# An antibody Fv against a cupin type-2 domain-containing protein

The target is a cupin type-2 domain-containing protein, with this sequence: MFGNVKNEAGLLFNKGNFKLVKKILKKDEEIAKHNHEDEEIIFTVLKGKMEMFLNETEKHVLVPGDILHFDGINFINGSALEDSEVSVTLIKK

The starting binder is an antibody Fv: VH: EVQLVQSGAEVKKPGSSVKVSCKASGYSFKNSVIHWVRQAPGQGLEWIGEINPFLDTTKYNQKFKDRATLTVDKSTSTAYMELSSLRSEDTAVYYCARWASASRKKRGGVWGQGTLVTVSS VL: DIQMTQSPSSVSASVGDRVTITCKASQSVNNFLAWYQQKPGKSPKLLIYKPLGRQSGVPSRFSDSGSGTDFTLTISSLQPEDFATYFCQQQYRPPYTFGGGTKVEIK

Folding the sequences together gives this model.
């Protein structure tokens, strides 16, 4: 097969140059503060509403269709403002 | 109400392993990274590593990378730190900790009570 | 690894004194610096995490300043309960290193 379709939560793709993780969050569930020093991050909201913080201070409220890019050296954390689904793509620098 | 409760003190022989537990309560276990830090008697603090239950990822201080293993049991909200090939210089109090972070609920930092591990022949 | 150099290693002070503790990083840690208090036989207690400020329940006599490489914790008027050891920690890049500690003792 030339393409792979996946829709479950977890690590969906793990290639040499990128990873893609899908997470399903209940309302008020949080994403723990962390960073990915060696990677560029693309954070996509698929369903729901997410409140995200970059470096503790830069706040973004994201709805479906919003795409947040950031250098992985920056810390990210956040929470689900409602039941949410997100895709996180981690691209090796 | 947020607590990290660690397993009791242990006495180990050189060359053996120790596994310290850290049970979280008062918050959703997946919501915070658990850090492990040790303190030799009368000495400063040394970061061992972290485990992120949300991402299922770990980071290790390179000093411990070949001997330390961090795991979690999400069903019991418990983190574990295993240190192998113990030496006398591994005698220390081992702490688990959650660091403060910005969030809608404004999570504060929390430390476990510490677990004394004594390595002696 | 980012080295954290803390000074002084100890200070003798009286109740009511102003105490200043410094912490110097070997390279920039931006604002990702934490200050802890530790009493004998106890785990560290977070006082200040600079991006979030002073933690809940920490008295206003504790303040911090600095950024980048040079950081200061100040106790404006020392109280009996403040005799303890204080540590800085950078939370910018692993390994997340601590300063060597400053023991604040009664004169």
């Amino acid at each position: 097969m030339f393409g792979n379709v996946k829709n479950e939560a977890g690590l969906l793709f793990n290639k040499g140059n990128f990873k893609l993780v899908k997470k399903i969050l209940k309302k008020d569930e949080e994403i723990a503060k962390h960073n990915h020093e060696d990677e560029e991050i693309i954070f996509t909201v698929l369903k729901g509403k997410m409140e995200m913080f970059l470096n503790e201070t830069e706040k973004h409220v994201l709805v479906p269709g919003d795409i947040l890019h950031f250098d992985g050296i920056n810390f990210i954390n956040g929470s689900a403002l409602e039941d949410s689904e997100v895709s996180v793509t981690l691209i090796k620098k | 109400e947020v607590q990290l409760v660690q397993s009791g003190a242990e006495v180990k022989k050189p060359g053996s392993s120790v596994k310290v537990s850290c049970k979280a309560s008062g918050y959703s276990f997946k919501n915070s990274v658990i850090h492990w830090v040790r303190q030799a008697p009368g000495q400063g603090l040394e970061w061992i590593g972290e485990i992120n239950p949300f991402l299922d990822t770990t980071k290790y201080n390179q000093k411990f990378k070949d001997r330390a293993t961090l795991t979690v049991d999400k069903s019991t909200s418990t983190a574990y730190m295993e240190l192998s090939s113990l030496r006398s210089e591994d005698t220390a109090v081992y702490y688990c900790a959650r660091w403060a972070s910005a969030s809608r609920k404004k999570r504060g930092g929390v430390w476990g009570q510490g677990t004394l591990v004594t390595v002696s022949s | 690894d980012i080295q954290m150099t803390q000074s002084p290693s100890s200070v003798s002070a009286s109740v009511g004194d102003r105490v200043t503790i410094t912490c110097k990083a070997s390279q920039s840690v931006n604002n990702f610096l934490a200050w802890y208090q530790q009493k004998p036989g106890k785990s560290p207690k977070l006082l200040i995490y600079k991006p979030l400020g002073r933690q809940s329940g920490v008295p206003s006599r504790f303040s911090d300043s600095g950024s980048g490489t040079d950081f200061t914790l100040t106790i404006s008027s020392l109280q009996p309960e403040d005799f303890a050891t204080y540590f800085c920690q950078q939370q910018y890049r692993p390994p997340y290193t601590f300063g060597g500690g400053t023991k604040v003792e009664i004169k």

Binder residues carry H: for the heavy chain or L: for the light chain, and target residues have no prefix. Numbering runs sequentially along each chain rather than following an antibody scheme. All structures and binding outcomes here are computed predictions, not laboratory measurements.

In the starting complex, CDR-H2 lies against Lys23, Ile31 and the loop from His34 to His36. CDR-H3 brings basic side chains to Asp28 and Glu30 and also reaches Phe53, Glu56 and Asn77. The light chain meets Lys33, Glu37, Asn55, Glu56 and Ile73. Each mutant is built on, and compared with, the best design so far, called the working design.

## CDR-H3 and the light chain around Glu56

On a first look, H:Ala102Tyr seems neutral for predicted binding. Alanine rests against Phe53 and Glu56 while its backbone hydrogen-bonds to Glu56 and Asn77. Tyrosine keeps those bonds and the Phe53 contact, but neither it nor L:Pro51 now packs against Glu56. The grip here may depend mainly on the backbone. Alanine stays.

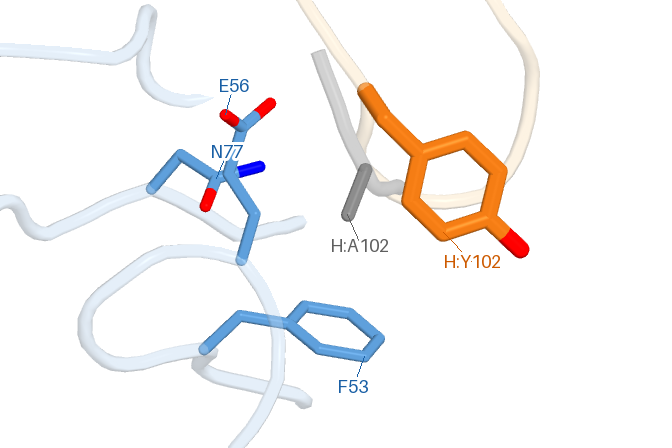
H:Ala102Tyr beside Phe53, Glu56 and Asn77, with the old side chain gray, the new one orange and target residues blue. The close-ups each come from a single predicted structure, whose polar contacts are dashed; the text goes by what most predictions agree on, which may be fewer bonds.

With L:Phe32Pro and L:Tyr49Leu together, predicted binding gets worse. In the working design, L:Phe32 of CDR-L1 lies against Asn55, and the framework residue L:Tyr49 hydrogen-bonds to Lys33 and Glu56. The mutant cannot be placed reliably on the target, so its contacts are unknown. Leucine lacks tyrosine's hydroxyl and proline constrains the backbone, so either could be responsible. Both are dropped.

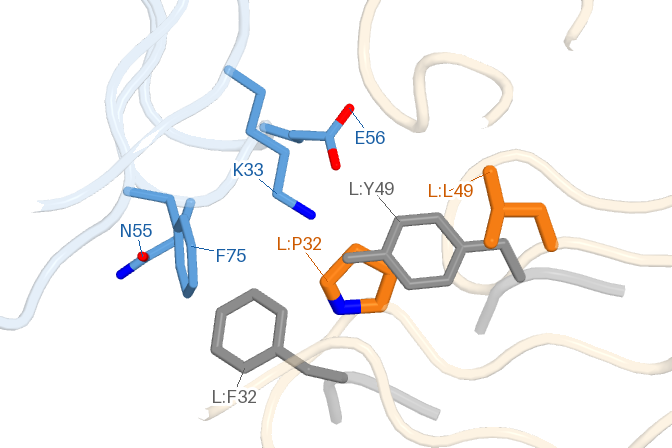
L:Phe32Pro and L:Tyr49Leu with Lys33, Asn55, Glu56 and Phe75.

The H:Ser103Val mutant has a computed affinity similar to the working design's. Serine only grazes Glu30, Phe53 and Asn77, and valine grazes the last two. Such marginal contact probably leaves little to gain or lose, and serine remains.

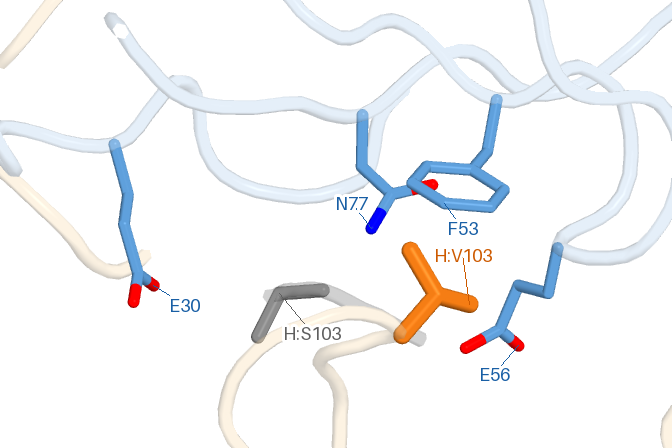
H:Ser103Val with Glu30, Phe53, Glu56 and Asn77.

## CDR-H2, CDR-H3 and CDR-L3

Making the replacement H:Phe54Tyr brings essentially no change in modelled binding. Either ring in this CDR-H2 position lies against Lys23 and Ile31, which may explain the tie. The mutant loses the backbone hydrogen bond to Lys23 and the bond from L:Tyr49 to Glu56 at no evident cost. It is not kept.

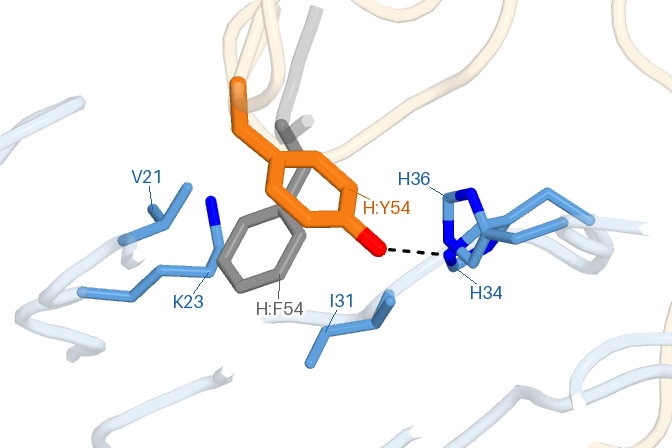
H:Phe54Tyr near Lys23, Ile31 and His34, with the old binder laid onto the new pose.

The predicted interaction is unaffected by H:Leu55Gln with H:Ala102Asn. Leucine packs against His34 and His36, whereas glutamine hydrogen-bonds to both. Asparagine still contacts Phe53 and bonds to Glu56 and Asn77. Elsewhere, H:Arg104 gains a backbone bond to Glu30 and L:Pro51 loses Glu56. The new hydrogen bonds may merely repay the cost of taking polar groups out of water. Neither replacement goes forward.

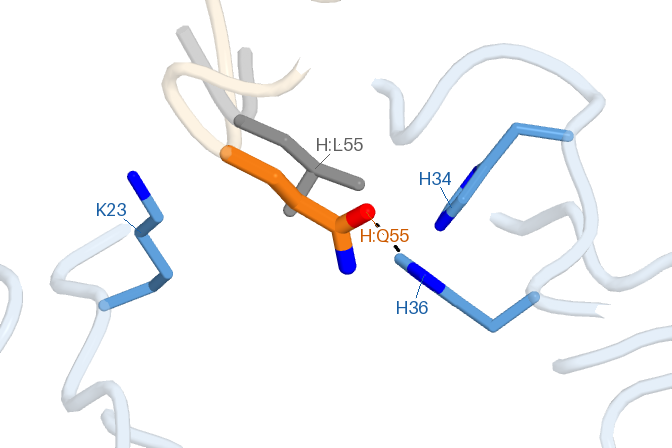
H:Leu55Gln with Lys23, His34 and His36.

Relative to the working design, H:Ala102Met seems to leave predicted complex formation unchanged. Methionine touches Phe53 and Glu56 as alanine does, keeping the backbone bond to Glu56 but not that to Asn77. The longer side chain finds no new partner, and alanine stays.

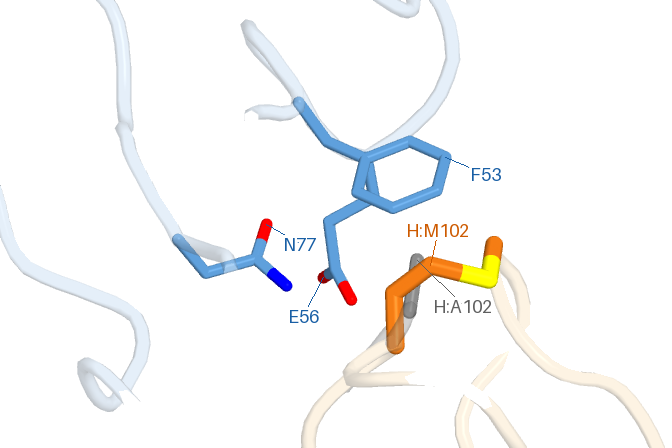
H:Ala102Met with Phe53, Glu56 and Asn77.

At a glance, H:Phe54Leu with L:Arg93Tyr seems to hurt predicted binding. Beforehand, H:Phe54 contacts Lys23 and Ile31, and L:Arg93 of CDR-L3 rests on Ile73. The mutant's placement is too uncertain for contacts to explain the decline or apportion it between the replacements. Both are discarded.

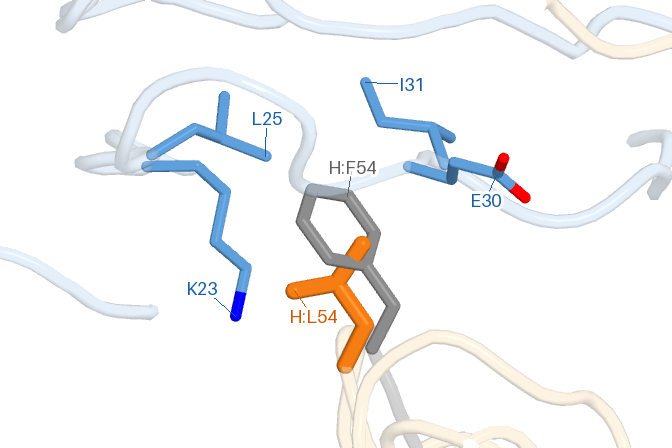
H:Phe54Leu with Lys23, Leu25, Glu30 and Ile31.

When it comes to L:Tyr92Val, computed binding stays about where it was. This CDR-L3 tyrosine only brushes Phe75, and valine brushes Asn35, Glu37 and Phe75, while L:Pro94 loses its contact with Glu37. The ring appears dispensable, but with nothing gained it stays.

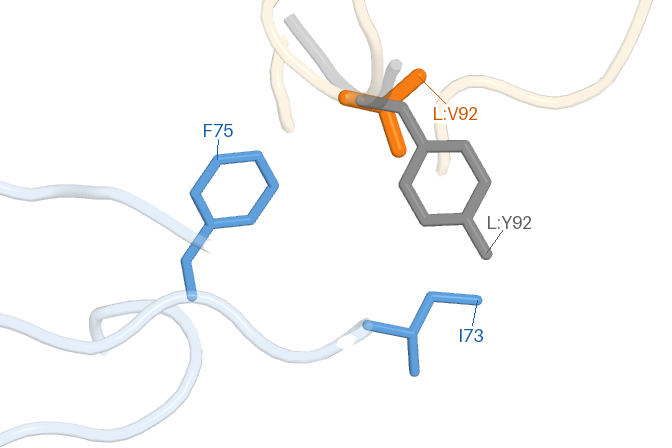
L:Tyr92Val with Ile73 and Phe75.

## Around Asn35, His36 and Phe75

The mutant carrying H:Leu55Phe and H:Thr57Glu has higher predicted affinity. Phenylalanine keeps leucine's contacts with His34 and His36 and also reaches Val21 and Leu90, hydrophobic strand residues that suit a large ring. Threonine has no consistent partner, whereas glutamate forms a salt bridge with Lys19 and a hydrogen bond to His36, although it sits near the like charge of Glu39. Either replacement could supply the gain, and both enter the working design.

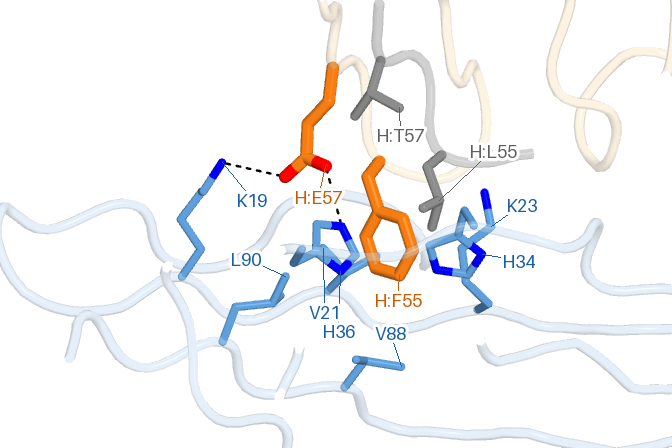
H:Leu55Phe and H:Thr57Glu with Lys19, Val21, His34, His36 and Leu90.

The replacement L:Tyr96Trp brings a decline in modelled binding. Tyrosine, in CDR-L3, lightly touches Asn35 and Phe75, while tryptophan packs against Phe75. This closer contact does not explain the loss. Tyrosine is retained.

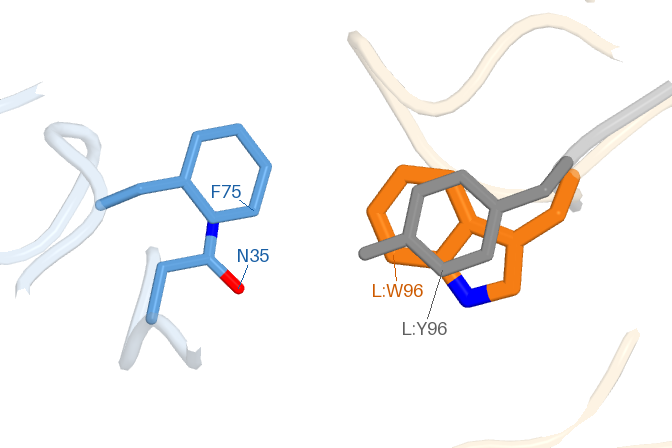
L:Tyr96Trp with Asn35 and Phe75.

With L:Tyr92Glu, the predicted interaction suffers. Both side chains merely skim Phe75, but the neighboring L:Gln91 loses its hydrogen bond to Lys33. Since valine is tolerated here in the earlier background, the negative charge is a likelier cause than the missing ring. The mutant is set aside.

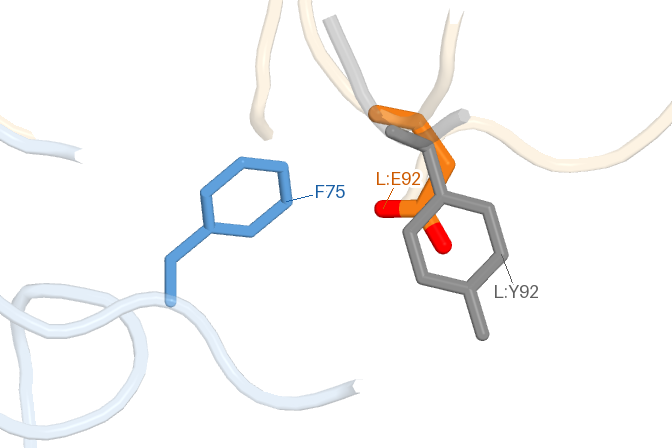
L:Tyr92Glu with Phe75.

## The heavy-chain loops facing Phe53 and Lys23

Relative to the working design, H:Ile34Thr with H:Ala102Arg is predicted to favor complex formation. Neither residue at H:34, in CDR-H1, makes lasting contact with the target. Arginine keeps alanine's packing and backbone bonds and adds a hydrogen bond to the backbone of Glu56. Asparagine makes that bond too in a neutral mutant, so arginine's charge near acidic Glu56 may matter more, or threonine may act indirectly. Both replacements are carried forward.

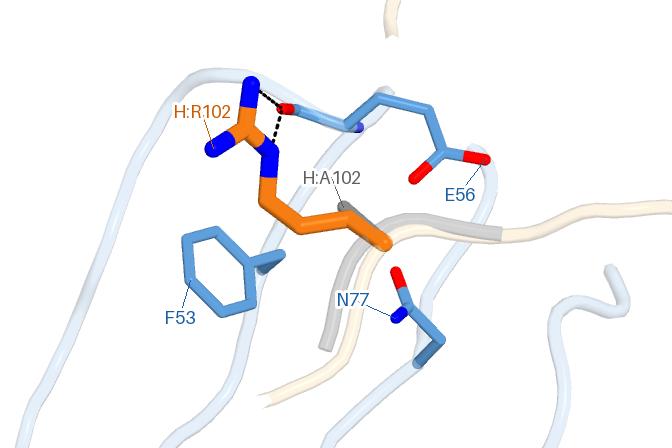
H:Ala102Arg with Phe53, Glu56 and Asn77.

H:Phe54Ala seems to help predicted binding a great deal. By now phenylalanine lies against Val21 and Lys23, whereas alanine only grazes these and Leu11. The gains appear elsewhere: H:Ser28 meets Glu29, H:Asn31 meets Ile31, and H:Phe55 gains a backbone bond to Lys19 while losing His34. Removing the ring plausibly lets the neighboring loops settle against the target. Alanine joins the working design.

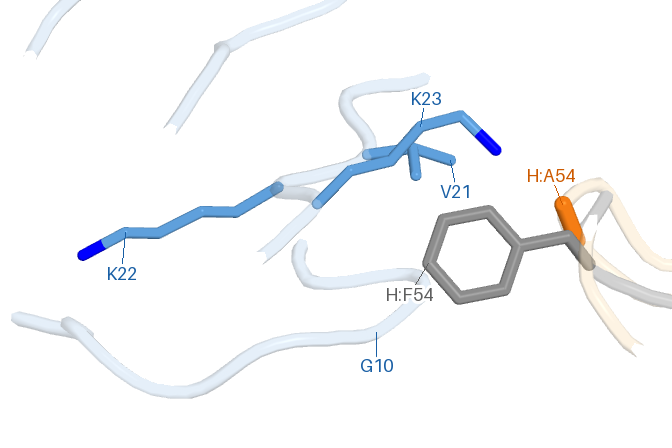
H:Phe54Ala with Gly10, Val21, Lys22 and Lys23.

## CDR-H3 at Asp28 and Glu30

As for H:Ser101Arg with H:Arg104Leu, computed binding gets worse. Serine sits against Lys33 and Asn77, while the new arginine instead contacts Ala32 and forms a salt bridge with Glu30. Leucine gives up H:Arg104's salt bridge to Asp28 and its contact with Leu81, finding nothing in return. The new bridge apparently cannot cover these losses, and both replacements are dropped.

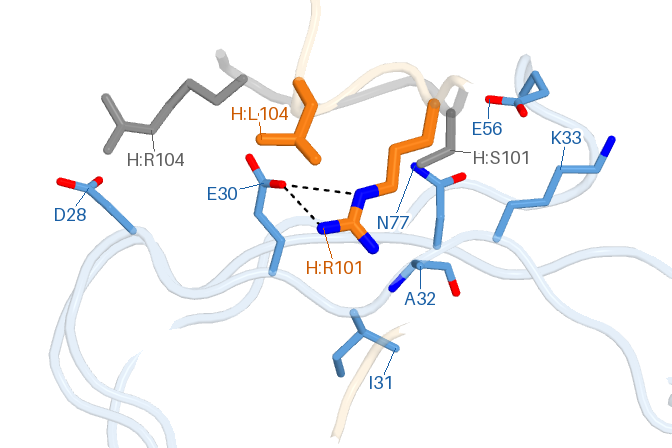
H:Ser101Arg and H:Arg104Leu with Asp28, Glu30, Ala32, Lys33 and Asn77.

For H:Arg107Asn, predicted affinity is similar to the working design's. A salt bridge with Glu30 becomes a hydrogen bond, and H:Lys105 loses contact with Asp28. A neutral polar partner for Glu30 may be enough at this position. Arginine stays.

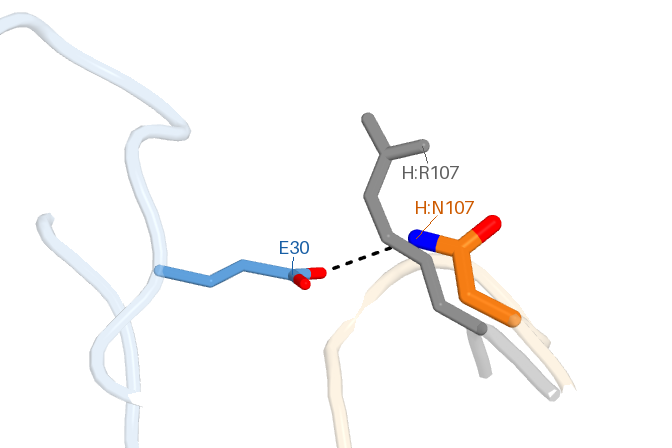
H:Arg107Asn with Glu30.

## The whole interface

The best design carries H:Ile34Thr, H:Phe54Ala, H:Leu55Phe, H:Thr57Glu and H:Ala102Arg. It is predicted to bind far better than the start, with a confidently modelled interface. Its sequence is: VH: EVQLVQSGAEVKKPGSSVKVSCKASGYSFKNSVTHWVRQAPGQGLEWIGEINPAFDETKYNQKFKDRATLTVDKSTSTAYMELSSLRSEDTAVYYCARWASRSRKKRGGVWGQGTLVTVSS VL: DIQMTQSPSSVSASVGDRVTITCKASQSVNNFLAWYQQKPGKSPKLLIYKPLGRQSGVPSRFSDSGSGTDFTLTISSLQPEDFATYFCQQQYRPPYTFGGGTKVEIK

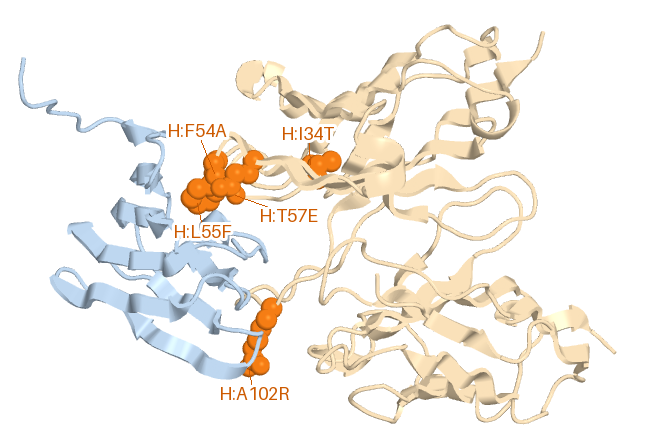
The final complex, with the target pale blue, the binder pale orange and the side chains that differ from the start as orange spheres.

In CDR-H2, the predictions favor a small residue at H:54, the only gain traced to a single replacement. Beside it they favor an aromatic H:55 over Val21, Val88 and Leu90, together with an acidic H:57 facing Lys19.

In CDR-H3, they favor basic residues toward the acidic surface, notably H:Arg104 at Asp28 along with a small H:101, although H:107 tolerates asparagine. Position H:102 holds Glu56 through its backbone and accepts varied side chains, with arginine favored in combination with H:Thr34.

In the light chain, they favor keeping L:Phe32, L:Tyr49 and L:Arg93, though each is tested only in a double mutant, and avoiding glutamate at L:92 and tryptophan at L:96.